# Nanobody design against a bacterial nucleotidyltransferase domain-containing protein

Target sequence: MVEPNPKYLDEVRSILFNSLPKHSVRIYLFGSWARGKAQRISDIDVGIWPLQALPPAQLSRLREQFEESHIPYPVEIVDLSTVSPEFRERVLKEGILWNDFENASPSPKKL

Starting nanobody (VHH): EVQLVESGGGLVQAGGSLRLSCAASGFTVGGKIAYWYRQAPGKEREWVAAILSRGRGYYADSVKGRFTISRDNSKNTVYLQMNSLKPEDTAVYYCNVEDYDESTGPRHYWGQGTQVTVSS

Folding the sequences together gives this model.
Amino acid sequence: MVEPNPKYLDEVRSILFNSLPKHSVRIYLFGSWARGKAQRISDIDVGIWPLQALPPAQLSRLREQFEESHIPYPVEIVDLSTVSPEFRERVLKEGILWNDFENASPSPKKL
Amino acid sequence: EVQLVESGGGLVQAGGSLRLSCAASGFTVGGKIAYWYRQAPGKEREWVAAILSRGRGYYADSVKGRFTISRDNSKNTVYLQMNSLKPEDTAVYYCNVEDYDESTGPRHYWGQGTQVTVSS
């Protein structure tokens, strides 16, 4: 059994940044991993907010990459542009914006 | 024809439990995001819970720890288990499922609602 270890978040982040047009999306970690309360069975919940439309099937290919990876936790990819406004606001408020270390984006503030 | 039908509402004493069902036809709920909302008389509709495509649930603070959203793909049904009910939970409860259409984008389907009344 694998204990929660922040290095898996680094691997998740790497896959996301290699797979997404990082200047055109905002990426949030949310759920128990964002709150520091992850357990051995916790999913890694990732919210993607596209600033521009994504290519067709891009999120499906991303989900396949996580299924094929060696990350020992399920990774849930949520398209924040399609969820209810109330749920989106909760993710934005309580989540951790991962694009903060990527300052090449022409976007304004990281949120 | 797409349809969501809620059932399982009724009158219950405070502290009691109910399970609401939201049965879908015309599309599948598996792999989609579903929601429960509620609306009390004279109030705005408020979000109660969401279930993500892989089954993780999220909850409004007012119901967290008391309500559980779930899905049974074999029955094409989304559920809301409501425990430790309070009079403040009295409302019409609505099911909503997000479906994605490549030509029109995301679409939200709504059920007709089911009444939950919690007596003190």
């Amino acid at each position: 059994m694998v204990e929660p270890n922040p290095k898996y978040l680094d691997e998740v982040r790497s896959i996301l940044f290699n797979s997404l047009p990082k200047h055109s999306v905002r990426i949030y970690l949310f759920g128990s991993w964002a709150r520091g309360k992850a357990q051995r069975i916790s999913d890694i919940d990732v919210g993607i907010w596209p600033l521009q439309a994504l290519p067709p099937a891009q999120l499906s290919r991303l989900r396949e990459q996580f299924e094929e990876s060696h990350i020992p936790y399920p990774v849930e990819i949520v398209d924040l542009s399609t969820v209810s406004p109330e749920f989106r606001e909760r993710v934005l408020k309580e989540g951790i914006l991962w694009n903060d270390f990527e300052n090449a984006s022409p976007s304004p503030k990281k949120l | 024809e797409v349809q969501l039908v809620e059932s399982g509402g009724g009158l219950v004493q405070a502290g009691g439990s109910l399970r609401l069902s939201c049965a879908a036809s015309g599309f599948t709920v598996g792999g989609k995001i579903a929601y429960w909302y509620r609306q009390a008389p004279g109030k705005e509709r408020e979000w109660v819970a969401a279930i993500l495509s892989r089954g993780r649930g999220y909850y409004a603070d007012s119901v967290k720890g008391r309500f559980t959203i779930s899905r049974d793909n074999s029955k094409n049904t989304v559920y809301l288990q409501m425990n430790s009910l309070k009079p403040e939970d009295t409302a019409v409860y609505y099911c909503n499922v997000e479906d994605y259409d490549e030509s029109t984008g995301p679409r939200h389907y709504w059920g007709q609602g089911t009444q939950v009344t919690v007596s003190s």

Residues are numbered sequentially along each chain, without an antibody numbering scheme. Nothing here was measured: all structures and outcomes came from structure prediction.

The site on the target combined a hydrophobic patch (Phe30, Val78, Phe87) with an acidic stretch (Asp43, Asp45, Glu76), both covered by the binder's CDR2. Nearby, target residues Thr82 to Ser84 met CDR3, CDR1 and the framework, while target Glu86 and Arg90 lay mainly against the framework. Each round made one swap in the parent, meaning the best design up to then, and was judged against it.

## The CDR2 face

Round 1 made the swap Y59T. Binder Tyr59 had hydrogen-bonded through its backbone to target Arg90. The result was a predicted loss, and the variant had no reliable pose. Threonine could offer the same backbone bond, so the contacts did not explain this, though the ring may have helped support the end of CDR2.

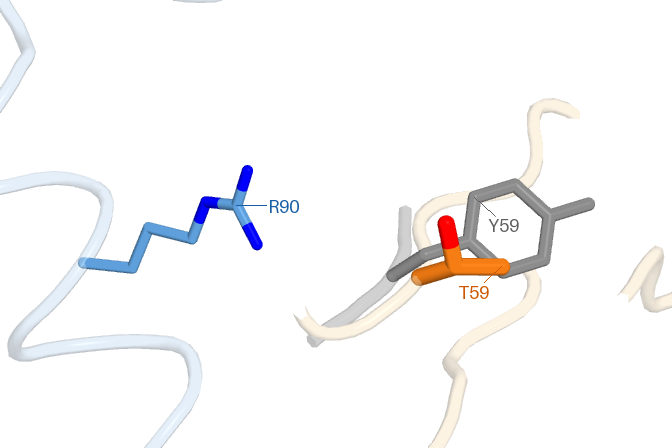
Y59T near target Arg90, overlaid on the parent's pose, with the old side chain in gray, the new one in orange and target residues in blue. Here and below, any dashes link polar atoms that lie close in one sampled model; the discussion ignores those that don't recur across predictions.

Round 2 tried R54K. Binder Arg54 had formed a salt bridge with target Asp43, packed against Pro74 and Glu76, and made a backbone hydrogen bond to Glu76. The variant scored far below the parent and could not be placed with confidence. Lysine kept the charge, which suggested that arginine's reach and flat guanidinium group also mattered.

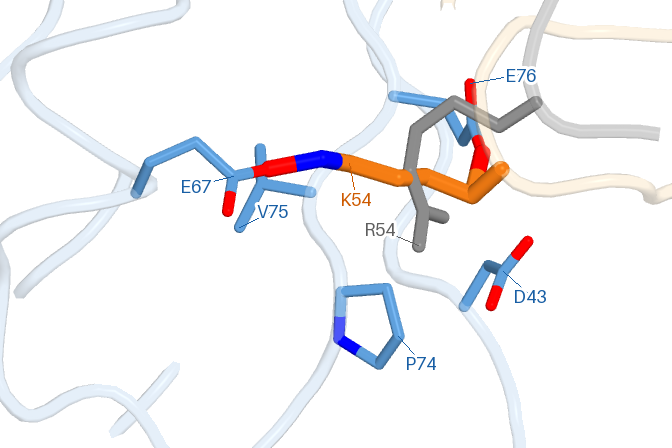
R54K beside target Asp43, Pro74 and Glu76.

In round 3, Y58D replaced a binder tyrosine that had rested on target Phe30 and Phe87 and hydrogen-bonded to Asp45. The modelled interface deteriorated, leaving the binding mode uncertain. Aspartate probably gave up the aromatic packing while bringing a negative charge toward the target's Asp45.

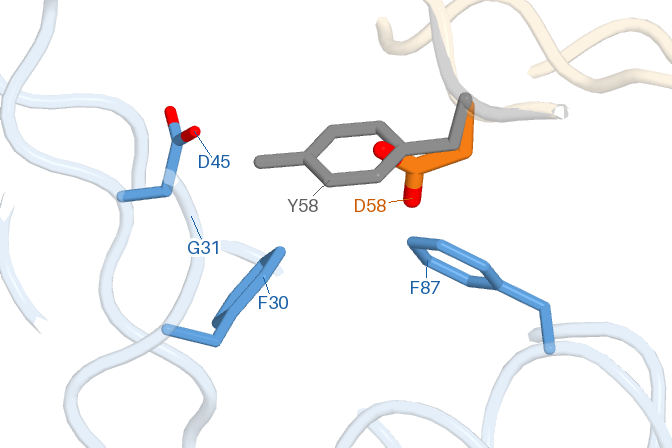
Y58D overlaid on the parent's pose, with target Phe30, Asp45 and Phe87.

Round 4 tested L52Y, where binder Leu52 had sat against target Phe30, Glu76, Val78 and Phe87. It underperformed heavily in silico, and no convincing pose emerged. A long, rigid ring may not have fitted a space that suited a compact, branched side chain.

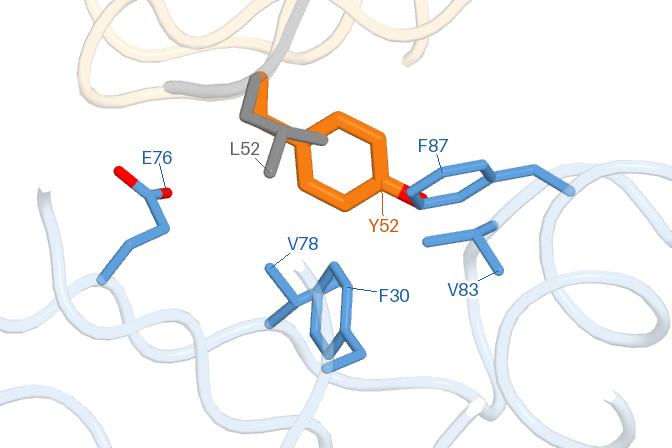
L52Y overlaid on the parent's pose, among target Phe30, Glu76, Val78 and Phe87.

Round 5 returned to binder Tyr59, whose backbone bonded to target Arg90, with Y59Q. This design was inferior by the score and its placement was unclear. As with threonine, the direct contact offered no explanation, and an indirect role for the ring remained a guess.

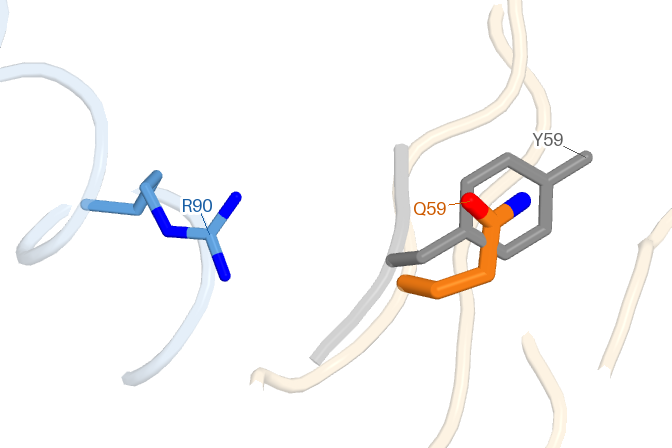
Y59Q near target Arg90.

## The Thr82 contact and the CDR2 loop

Round 6 moved to CDR3 with E98D. Binder Glu98 had both hydrogen-bonded to and packed against target Thr82. A large predicted loss followed, with no dependable pose. Aspartate has the same charge but is one carbon shorter, so it likely fell short of the threonine.

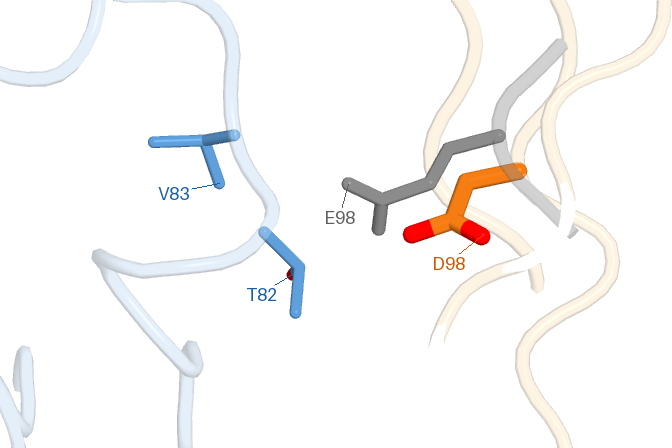
E98D beside target Thr82 and Val83.

Round 7, R54E, reversed the charge of the binder arginine that had paired with target Asp43 and lain along Pro74 and Glu76. The modelled interface deteriorated sharply, and the pose became uncertain. Beyond giving up arginine's shape, the swap put a carboxylate among the target's own acids, where repulsion would be expected.

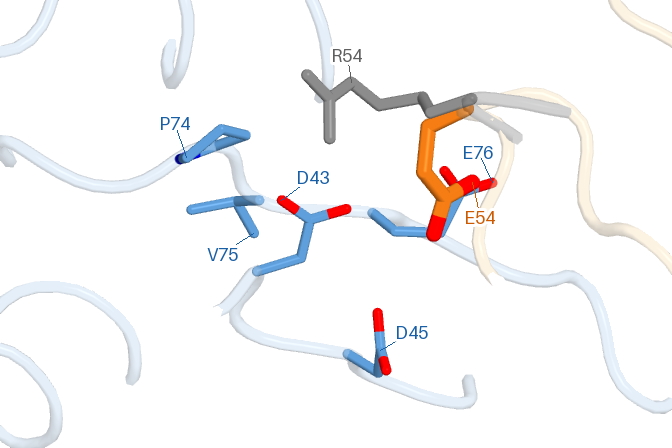
R54E overlaid on the parent's pose, with target Asp43, Asp45, Pro74 and Glu76.

In round 8, Y58Q altered the binder tyrosine that had spanned target Phe30, Phe87 and Asp45. The variant was far inferior by the score and lacked a trustworthy pose. Since a neutral amide also failed to stand in for tyrosine, the missing ring seemed a likelier common cause than aspartate's charge.

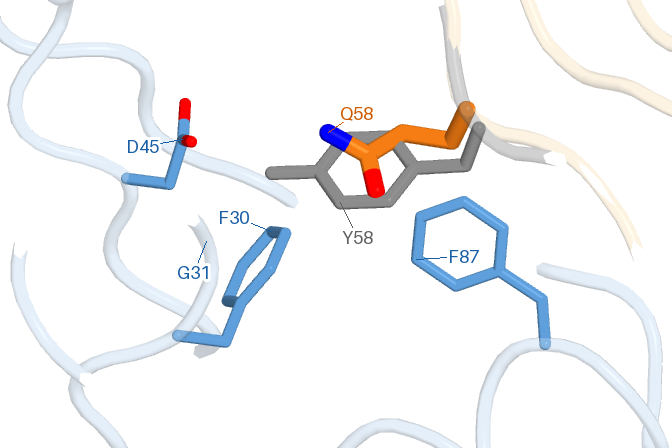
Y58Q with target Phe30, Gly31, Asp45 and Phe87.

Round 9 made L52R at the binder leucine nestled among target Phe30, Val78, Phe87 and Glu76. It scored well below the parent, with no settled position on the target. Although Glu76 was a possible partner, burying a long, charged side chain in a mostly nonpolar patch was probably costly.

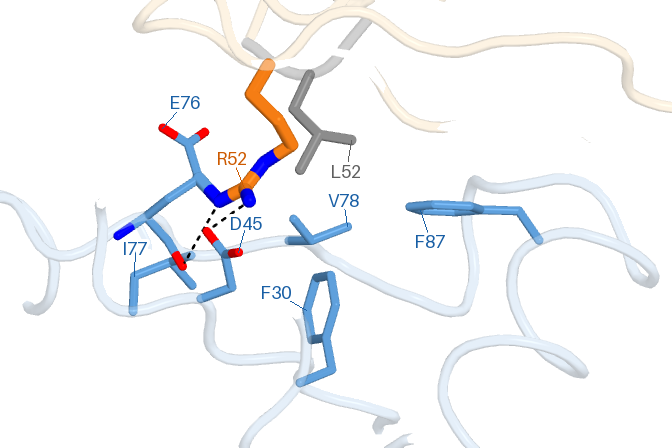
L52R among target Phe30, Glu76, Val78 and Phe87.

Round 10 tried R56S. Binder Arg56 had formed a salt bridge with target Asp45. The swap brought a predicted gain and became the new parent. Ser56 only grazed target Asp43 and Asp45, while in CDR3 binder Glu102 picked up a hydrogen bond to target Ser60. The salt bridge was evidently dispensable in the model. A smaller residue may have eased crowding in CDR2, but the local contacts did not establish why it helped.

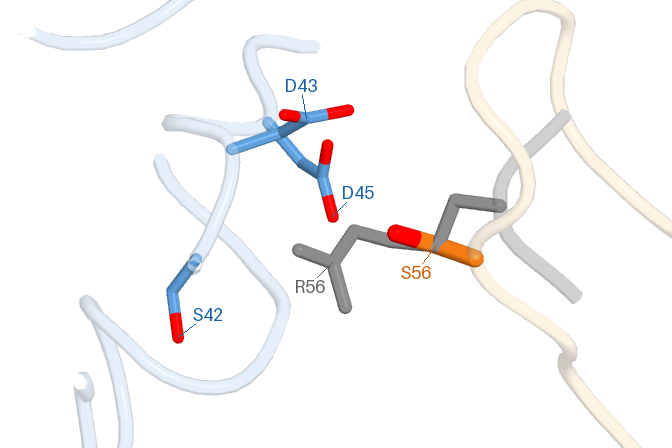
R56S near target Ser42, Asp43 and Asp45.

Round 11 tested L52Q, replacing the binder leucine that had covered target Phe30, Glu76, Val78 and Phe87. The outcome was a large predicted loss, and the complex could not be modelled confidently. Glutamine is close to leucine in size, so this pointed to a need for nonpolar character as well as fit.

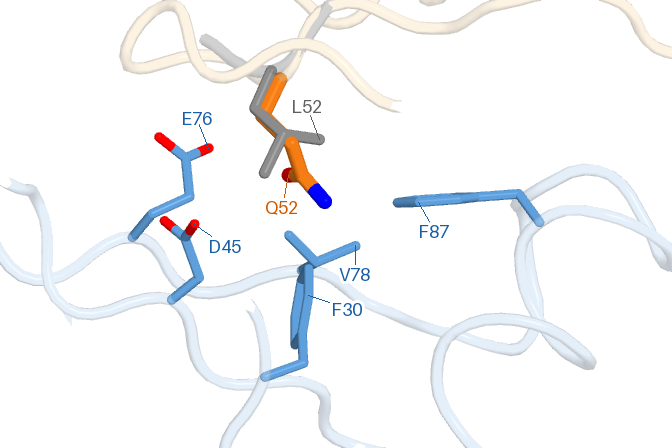
L52Q overlaid on the parent's pose, with target Phe30, Glu76, Val78 and Phe87.

Round 12 made R54W. In this parent, binder Arg54 had packed against target Asp43 and Pro74 and kept its backbone bond to Glu76. The variant underperformed badly in silico, without a credible pose. Tryptophan offered a flat surface, but presumably lacked the flexibility and charge that suited this acidic stretch.

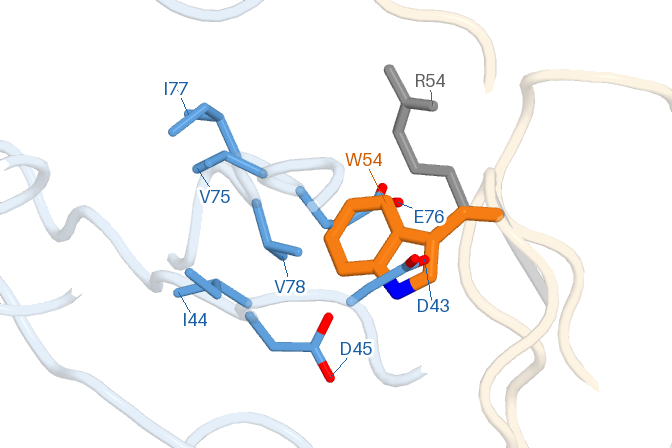
R54W overlaid on the parent's pose, with target Asp43, Asp45 and Glu76.

## Around Thr82 and Glu76

In round 13, E98Q changed the binder glutamate that had hydrogen-bonded to target Thr82. The modelled interface improved, and the swap was carried forward. Gln98 packed against Thr82 and hydrogen-bonded to both its side chain and its backbone. Elsewhere, binder Arg54 gained a salt bridge with target Glu67, and the bond from binder Glu102 to target Ser60 disappeared. Glutamine kept the length that aspartate lacked and added a hydrogen-bond donor, a plausible advantage against an uncharged partner.

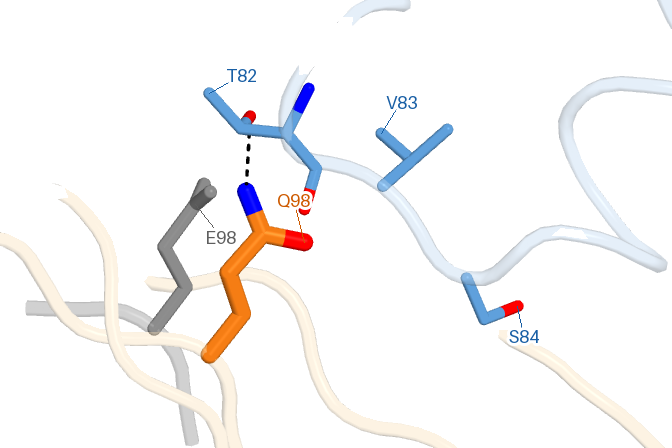
E98Q beside target Thr82, Val83 and Ser84.

Round 14 repeated L52Y on the updated parent, where binder Leu52 had touched target Asp45 as well as Phe30, Glu76, Val78 and Phe87. Once more it scored far below the parent and found no reliable pose. The intervening swaps had apparently made no room for the ring.

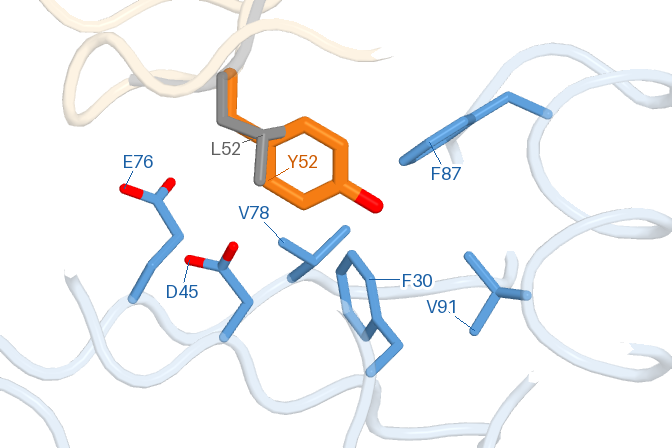
L52Y overlaid on the parent's pose, with target Phe30, Asp45, Val78 and Phe87.

Round 15 tried S53R. Binder Ser53 had hydrogen-bonded to target Glu76 through both side chain and backbone. The variant outperformed the parent in silico and took its place. Arg53 formed a salt bridge with Glu76 and packed against it and target Arg63, despite sharing the latter's charge. Binder Arg54 switched its salt bridge from target Glu67 to Asp43, and binder Tyr100 came to rest on target Pro56. The new ion pair and broader packing probably outweighed the nearby repulsion.

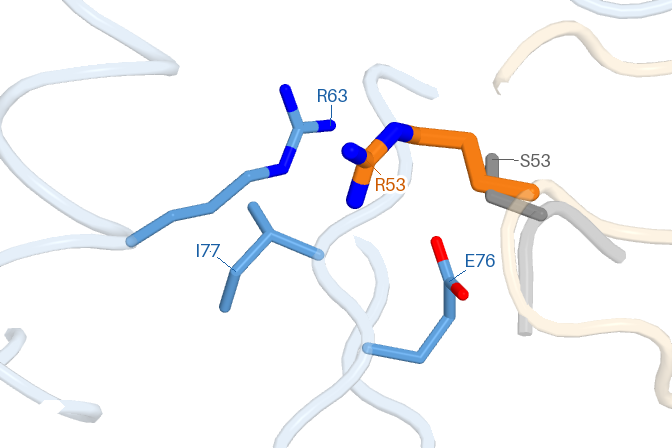
S53R with target Arg63, Glu76 and Ile77.

## CDR1, CDR3 and the tip of CDR2

Round 16 made Y35D in CDR1. Binder Tyr35 had packed against target Ser84 and hydrogen-bonded to its backbone. The modelled interface deteriorated severely, and the pose was left in doubt. Aspartate was likely too short to make those contacts, and its charge would have been poorly accommodated inside the interface.

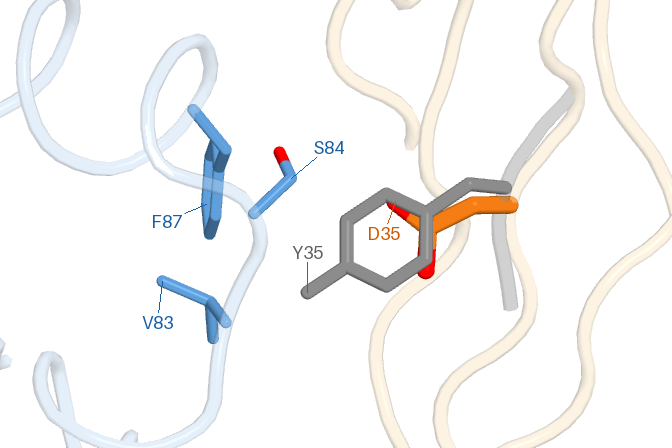
Y35D near target Val83, Ser84 and Phe87.

Round 17 tested D99T at a binder CDR3 residue that had made no consistent contact with the target. The score was essentially unchanged, so the parent was kept. Thr99 made no lasting contact either, which fitted a position outside the interface.

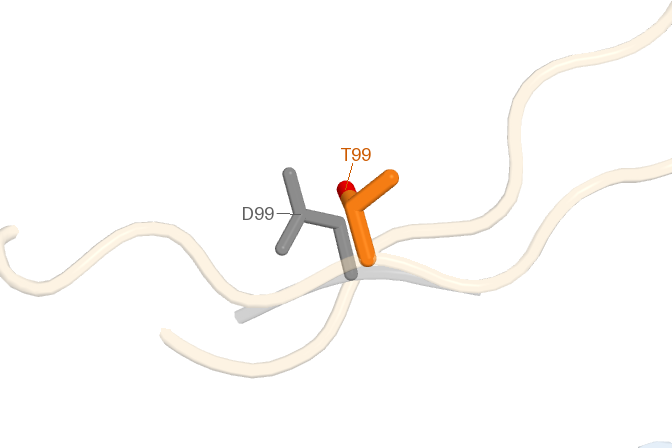
D99T, with no target residue close enough to be drawn.

In round 18, H108Y replaced a binder histidine that had hydrogen-bonded to the backbone of target Thr82. It was inferior by the score. Tyr108 kept that bond, but binder Trp47 traded packing on target Arg90 for Phe87. The salt bridge from binder Arg53 to target Glu76 was lost, as was the contact of binder Tyr100 with target Pro56. The larger ring may have nudged the whole nanobody, at a cost to distant contacts.

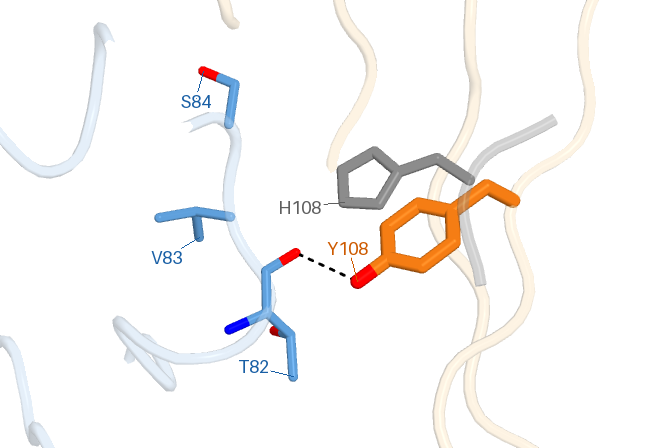
H108Y beside target Thr82, Val83 and Ser84.

Round 19 made R54Q. Binder Arg54 had packed against target Asp43, Pro74 and Glu76, with a salt bridge to Asp43 and a backbone bond to Glu76. This was a large predicted loss. Gln54 kept the Glu76 contacts and hydrogen-bonded to the backbone of target Val75, but no longer engaged Asp43 or Pro74. The salt bridge of binder Arg53 and the packing of binder Tyr100 also vanished. Taken with lysine, glutamate and tryptophan, this suggested that the position needed arginine's charge and shape together.

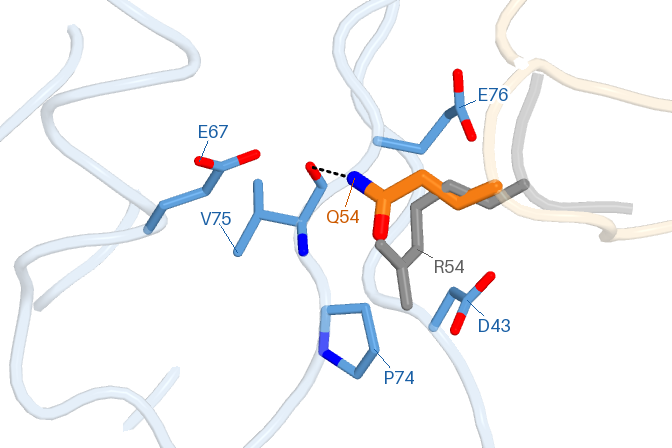
R54Q with target Asp43, Pro74, Val75 and Glu76.

## What the target wants from a binder

The best design came from round 15 and carried R56S, E98Q and S53R. It scored far above the starting nanobody, although its predicted interface was only moderately confident.

Final sequence: EVQLVESGGGLVQAGGSLRLSCAASGFTVGGKIAYWYRQAPGKEREWVAAILRRGSGYYADSVKGRFTISRDNSKNTVYLQMNSLKPEDTAVYYCNVQDYDESTGPRHYWGQGTQVTVSS

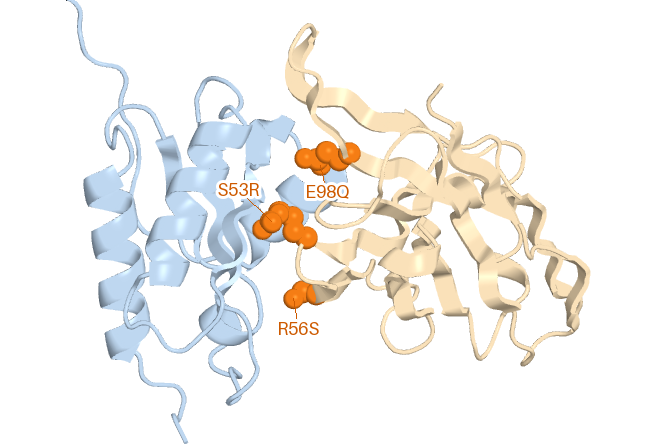
The final complex, with the target in pale blue, the binder in pale orange and the side chains that differ from the start as orange spheres.

On the target's hydrophobic patch of Phe30, Val78 and Phe87, the predictions favored a compact nonpolar leucine at binder position 52 and a tyrosine at 58 that also reached target Asp45. Along the acidic stretch, they favored arginine at binder positions 53 and 54, paired with target Glu76 and Asp43, but a small serine at 56. Around target Thr82 and Ser84, they preferred uncharged hydrogen-bonding groups of suitable length: binder Gln98, His108 and Tyr35. Binder Tyr59 was worth keeping for reasons that stayed unclear, while position 99 tolerated threonine. Binder Trp47 and Asp61 met the target's Glu86–Arg90 helix but were never varied.

The predictions argued against bulky or polar residues at binder position 52, removing the rings at 35, 58 or 59, shortening 98 and enlarging 108. They also disfavored every replacement tried for binder Arg54, even lysine.